The target was the ribbon-helix-helix protein CopG domain-containing protein from Chloroflexota.

Target sequence: MKRTMIYLPEQTHEGLRKLAFEANTSIAELIRQAIDAIYGEDIEDIQDMEEELIKYQAHPESAIELQKYLRQRKAHVSA

Starting binder sequence: SPSRRSKIERLKRILELQLSKAEEEDPEFAEVLKELIKFVEEEEEEEDEEEVIKTVISILGDIAAATGSIMAAALYNFLNKVFN

A model of the two together, with the target as the first chain:
């Protein structure tokens, strides 16, 4: 787990402290949950797309085969 | 907490995230992505969500076939995995 420092408005920090106490959790956990709810899908898609790009870069034969397939498919559709 | 994004909203976010990368790595493909984002924005209120997604995937396939762009090919395959 990587450590990151953030500065929060006083009112925000106080609100999170009360919410954390009521939920029997930490301010850090509330922040993690909120970030995951808003950005979790984006972060996953960034990672999955990067893995897909790396696969094609590492295996050019797969990209060539896909391009050949797509060219053949396009030739049939555009008739 | 907020609802999950619709399929069209997720598609648009994926295109926007890829545009940021393409602007640095594949500027010609970045121009394609800008046009696809514009298309999605124009159609998100007026068409069947599934038809918009199929159209975007088809265009990406055409771009990958015509140009050999590795980014286009990777995005084409990824979107098929996510939506098909």
């Amino acid at each position: 787990m990587k450590r990151t420092m953030i500065y929060l408005p006083e009112q925000t920090h106080e609100g999170l402290r009360k919410l954390a106490f009521e939920a029997n959790t930490s301010i850090a956990e509330l922040i993690r949950q909120a970030i995951d709810a808003i950005y979790g899908e984006d972060i996953e898609d960034i990672q999955d797309m990067e893995e897909e790009l790396i696969k094609y870069q590492a295996h050019p034969e797969s990209a060539i085969e896909l391009q050949k397939y797509l060219r053949q498919r396009k030739a049939h559709v555009s008739a | 907490s907020p609802s999950r994004r619709s399929k069209i909203e997720r598609l648009k976010r994926i295109l926007e995230l890829q545009l940021s990368k393409a602007e640095e790595e594949d500027p010609e493909f970045a121009e394609v992505l800008k046009e696809l984002i514009k298309f999605v924005e124009e159609e998100e209120e007026e068409e069947d969500e599934e038809e918009v997604i199929k159209t975007v995937i088809s265009i990406l396939g055409d771009i990958a076939a015509a140009t050999g762009s590795i980014m286009a090919a990777a995005l084409y395959n990824f979107l098929n995995k996510v939506f098909n």

Every structure and binding effect described here was predicted by computation, not measured.

## Candidate 1

When K to R at position 21 (binder helix 1) and M to L at position 71 (helix 4) were applied, contact with the target was predicted to persist essentially unchanged. R21 preserved lysine's salt bridge to target E50 and its packing against L53, while position 71 remained peripheral. The starting design stayed the incumbent, the best design so far.

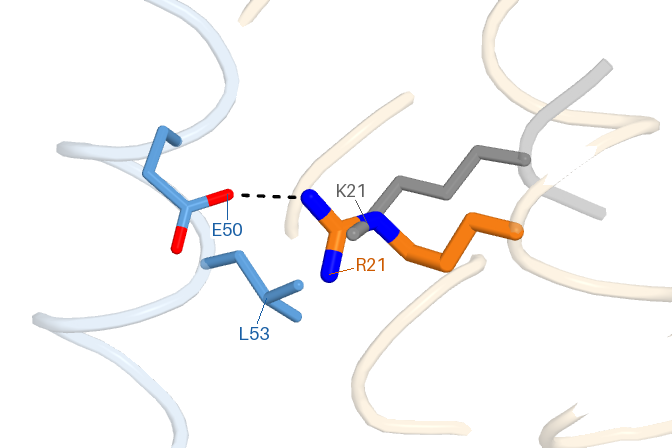
K to R at binder position 21 near target E50 and L53, with the old side chain gray, the new one orange and target residues blue. Here and below, any dashes link polar atoms that lie close in one sampled model; the text counts only contacts that most of the models share.

## Candidate 2

For R to Y at position 10 (helix 1) with K to Y at position 81 (helix 4), predicted affinity was severely compromised. R10 had formed salt bridges with target E41 and D45, and K81 with target E52. The candidate could not be placed reliably, but removing positive charge opposite these carboxylates was a plausible cause.

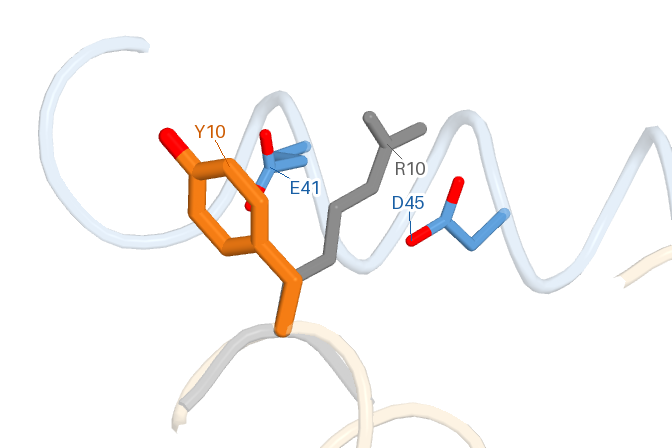
R to Y at position 10, overlaid on the incumbent's pose, with target E41 and D45.

## Candidate 3

Following I to M at position 70 and N to S at position 77, both in helix 4, the binder was predicted to bind more strongly. Isoleucine had rested on target Y56, and the longer methionine also reached Q57 and P60. Serine retained asparagine's hydrogen bond to target E52. Broader packing may have helped, although neither replacement was isolated. This candidate became the incumbent.

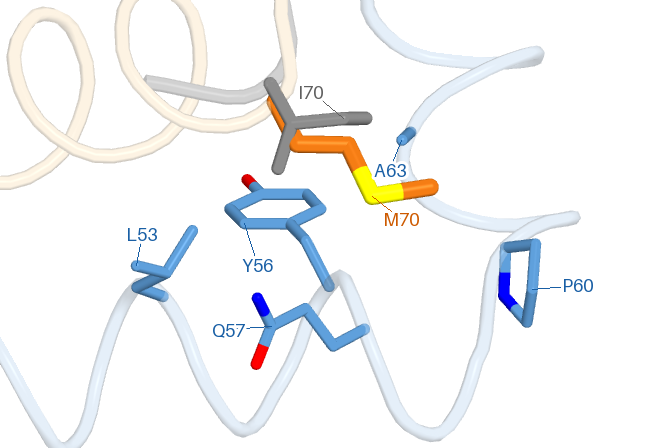
I to M at position 70, with target Y56, Q57 and P60.

## Candidate 4

When K to H at position 21 and A to Q at position 74 (helix 4) were applied, contact was expected to weaken greatly. No dependable pose emerged. Histidine, shorter and mostly neutral, would poorly reproduce the salt bridge to target E50, and glutamine may not have fitted where alanine lay against target E52, L53 and Y56.

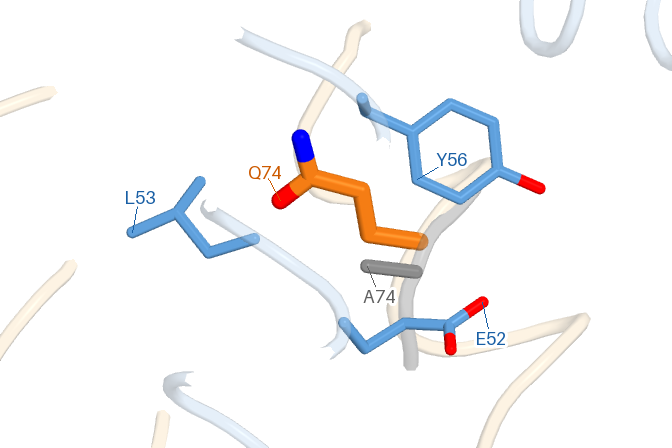
A to Q at position 74, with target E52, L53 and Y56.

## Candidate 5

Predicted affinity for R to F at position 5, in helix 1, was compromised. Arginine had paired with target E41 and D42, whereas phenylalanine only grazed I38 and E41. Binder L17 also lost its packing on D42. An uncharged ring apparently made a poor partner for this acidic patch.

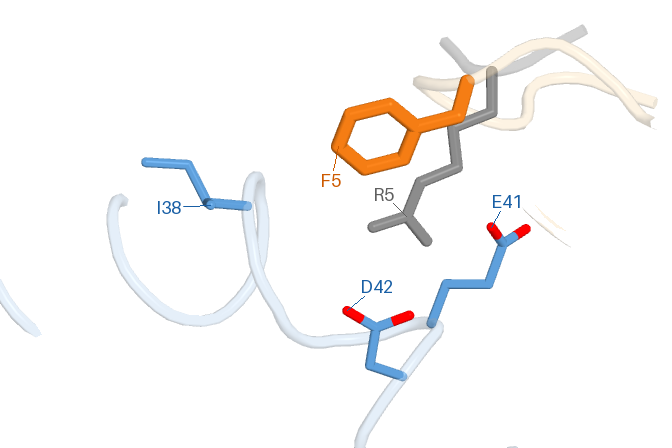
R to F at position 5, with target I38, E41 and D42.

## Candidate 6

Following M to L at position 70, the modelled binder bound about as strongly as before. Leucine kept the contact with target Q57 but gave up Y56 and P60, while hydrogen bonds appeared from binder S3 to target E41 and from the binder's A65 backbone to target Q67. Methionine's reach thus seemed dispensable, though the incumbent retained it.

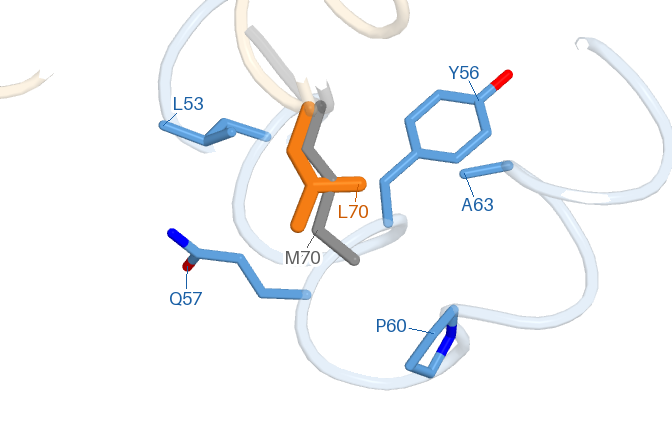
M to L at position 70, with target Y56, Q57 and P60.

## Candidate 7

With S to A at position 77, contact was predicted to persist much as it was. Alanine could not hydrogen-bond to target E52 and merely brushed it and Y56, suggesting that the serine hydroxyl contributed little. The incumbent kept S77.

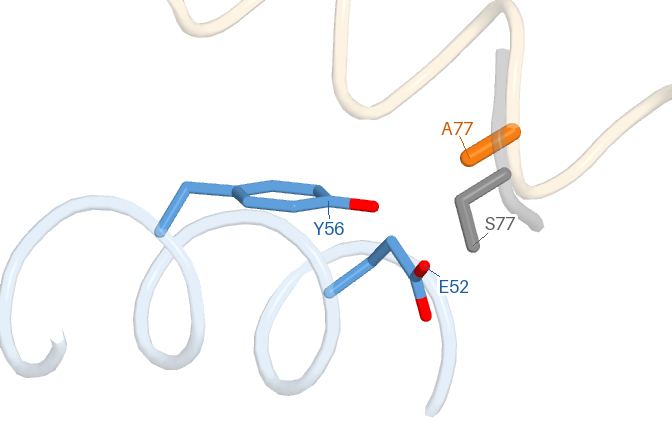
S to A at position 77, with target E52 and Y56.

## Candidate 8

For P to S at position 2 (a loop) with L to I at position 17 (helix 1), computed affinity was reduced. Serine abandoned proline's packing on target I38. The β-branched isoleucine kept target I46 but exchanged D42 for M49, and binder R5 lost its salt bridge to E41. Either replacement could have disturbed the seating of helix 1.

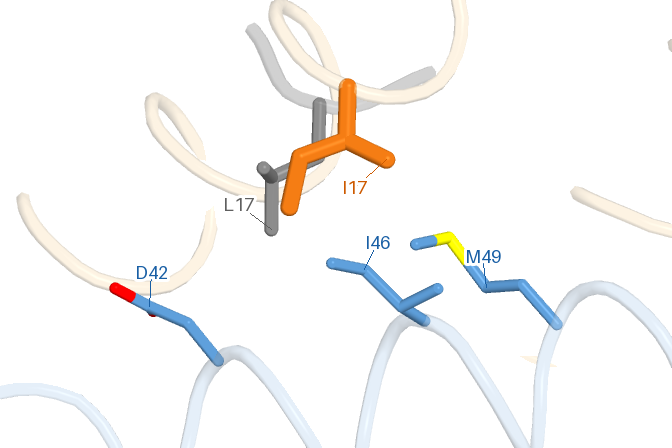
L to I at position 17, with target D42, I46 and M49.

## Candidate 9

Following A to E at position 64 and A to R at position 65, both in helix 3, the binder was predicted to bind far more weakly. A64 had skimmed target Q67 and L70, and the A65 backbone had hydrogen-bonded to target R71. The candidate's pose was uncertain, but long, charged side chains may have crowded this close approach.

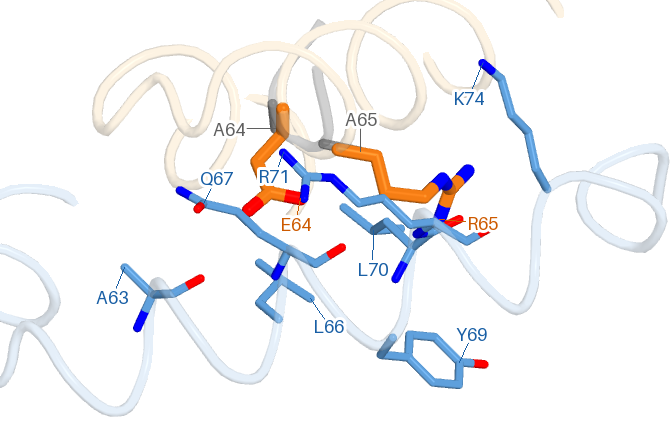
A to E at position 64 and A to R at position 65, overlaid on the incumbent's pose, with target Q67, L70, R71 and K74.

## Candidate 10

When R to H at position 13 (helix 1) was applied, contact was expected to weaken. Arginine had packed against target D42 and formed a salt bridge with it, whereas histidine scarcely reached it. New contacts from binder S3 and R4 to target E41 and I38 apparently did not compensate for the lost charge pair.

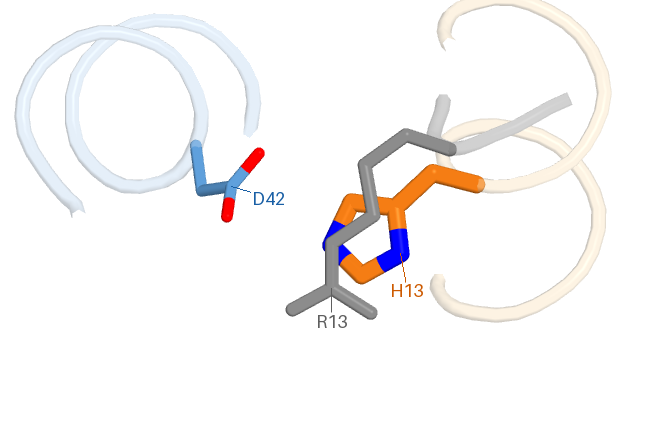
R to H at position 13, with target D42.

## Candidate 11

Predicted affinity for R to Q at position 5 with R to A at position 13 was severely compromised. Their salt bridges to target E41 and D42 disappeared, leaving only glancing contact. Together with the single replacements at these positions, this suggested that the patch required positive charge, for which a neutral amide or a methyl group was no substitute.

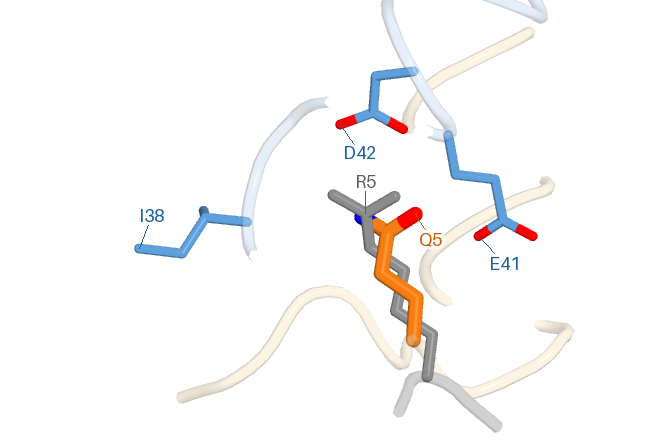
R to Q at position 5, with target I38, E41 and D42.

## Candidate 12

Following R to E at position 5 and I to M at position 14 (helix 1), the modelled binder bound much more weakly. Glutamate replaced arginine's salt bridges with a like charge beside target D42. Methionine kept isoleucine's packing on target D45 but lost M49. Repulsion was a likely cause, although the methionine may have contributed. The incumbent was still candidate 3.

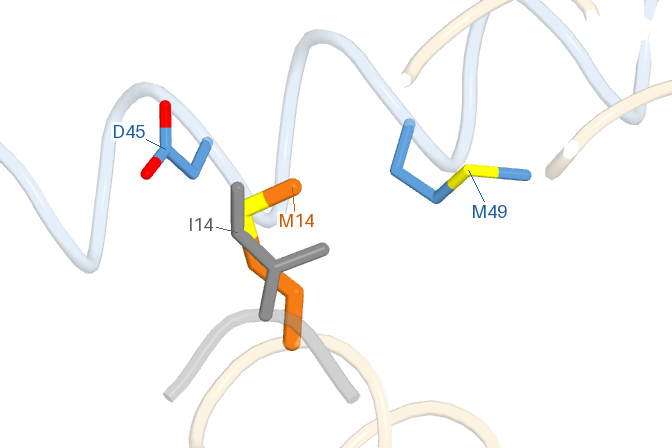
I to M at position 14, with target D45 and M49.

## Candidate 13

When A to I at position 73 (helix 4) was applied, contact was predicted to strengthen. Alanine had hardly reached target Y56 and L66, whereas isoleucine packed against Y56 and A63. Binder M70 shifted from target Q57 and P60 toward L53 and A63. The larger nonpolar side chain probably filled a hydrophobic space that alanine had left open. This candidate became the incumbent.

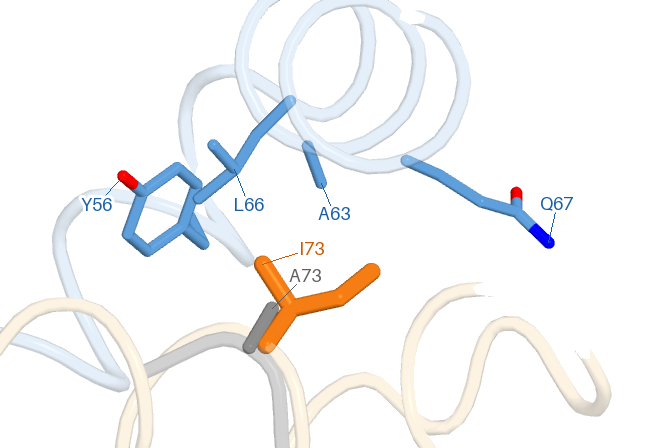
A to I at position 73, with target Y56, A63 and L66.

## Candidate 14

Computed affinity for A to K at position 65 was severely compromised. Lysine still packed on target L70 and R71 and kept the backbone hydrogen bond to Q67, losing only that to R71. So small a change hardly explained the outcome. As with arginine here, bulk or positive charge near target R71 and K74 may have been responsible.

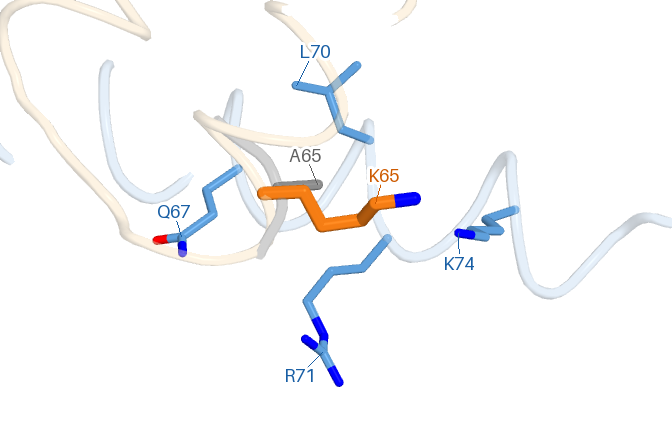
A to K at position 65, with target Q67, L70, R71 and K74.

## Candidate 15

Following L to R at position 17 and K to R at position 21, the binder was predicted to bind more strongly. R17 packed on target I46 as leucine had, without forming a salt bridge, while R21 kept the pairing with target E50 and added packing on L53. Binder R13 gained a salt bridge to E41 as R5 lost its own to D42. Extra positive charge facing an acidic helix may have helped, but neither replacement was tested alone. This candidate became the incumbent.

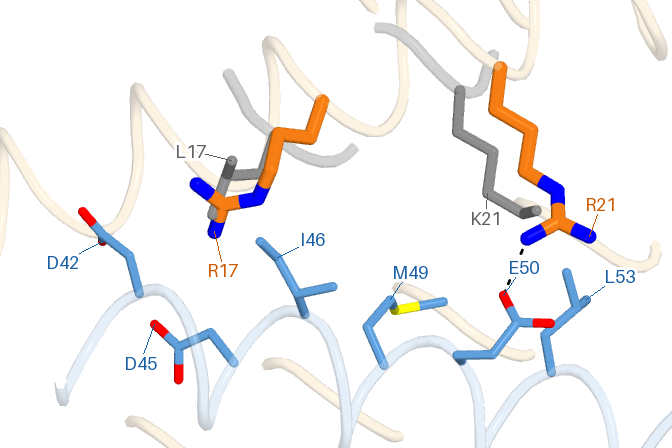
L to R at position 17 and K to R at position 21, with target I46, E50 and L53.

## Candidate 16

When E to A at position 44 (helix 2) and M to I at position 70 were applied, contact was expected to remain about the same. Neither residue at position 44 engaged the target steadily. Isoleucine at 70 lost target A63 but kept Y56, which apparently sufficed. The incumbent was retained.

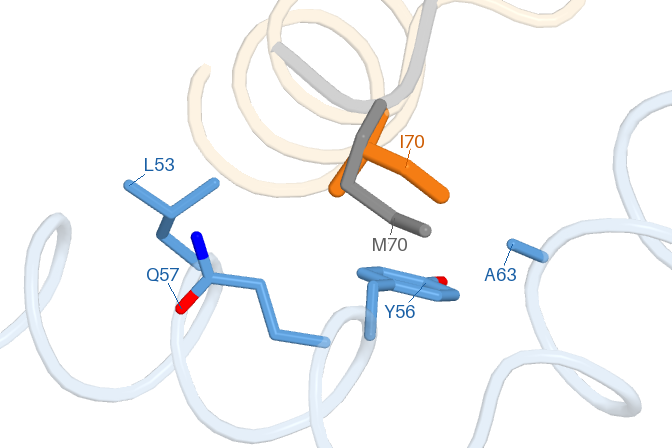
M to I at position 70, with target Y56 and A63.

## Candidate 17

For A to K at position 66 (helix 3) with M to I at position 70, predicted affinity was essentially unaltered. Alanine had made no lasting contact, and lysine only brushed target Q67 and R71, perhaps explaining why it was tolerated here but not at position 65. I70 again packed on Y56, and the incumbent stood.

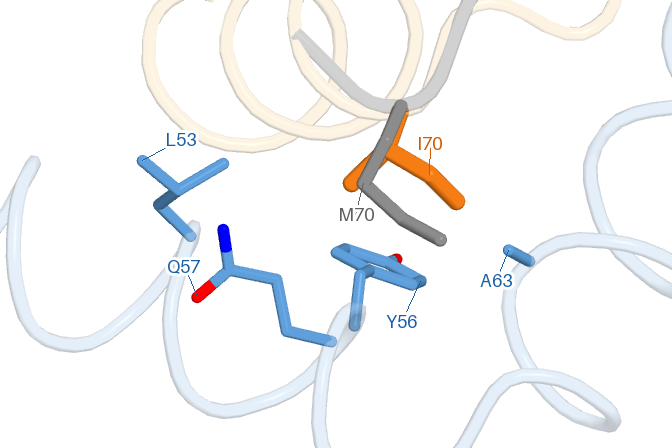
M to I at position 70, shown with target L53, Y56, Q57 and A63.

## What the predictions favored

Candidate 15 was the best design overall, carrying R17, R21, M70, I73 and S77. It had a confidently modelled interface and was predicted to bind far more strongly than the starting design.

Final binder sequence: SPSRRSKIERLKRILERQLSRAEEEDPEFAEVLKELIKFVEEEEEEEDEEEVIKTVISILGDIAAATGSMMAIALYSFLNKVFN

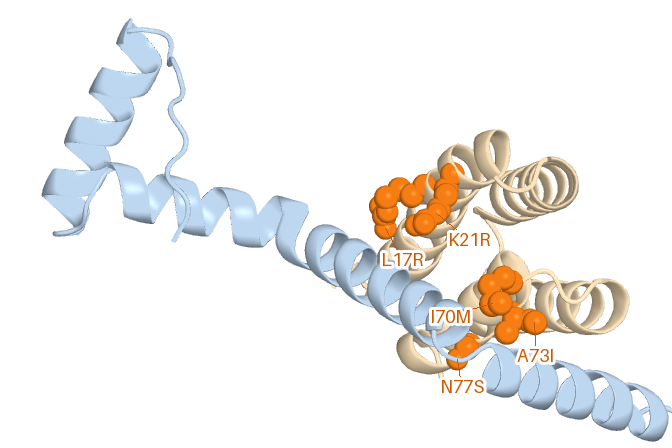
The final complex, with the target pale blue, the binder pale orange and side chains that differ from the start as orange spheres.

Along binder helix 1, the predictions favored long, positive side chains: R10 and R13 against target E41, D42 and D45, and arginine or lysine at 21 against E50. Arginine was also preferred at position 5, although it was not among the final design's main contacts, and accompanied a gain at 17.

On helix 4, they favored nonpolar packing, most clearly isoleucine at 73 against target Y56, A63 and L66. Position 70 accepted methionine, leucine or isoleucine, and 77 serine or alanine. Binder L75, Y76 and F78 covered target M49, L66 and L70, and K81 paired with target E52, though these roles were not tested individually.

The predictions favored keeping alanine at position 65 and, less certainly, at 64 and 74. The changes to avoid were removing or reversing positive charge opposite the target's acidic helix and placing a long, basic side chain at binder position 65, beside target R71 and K74.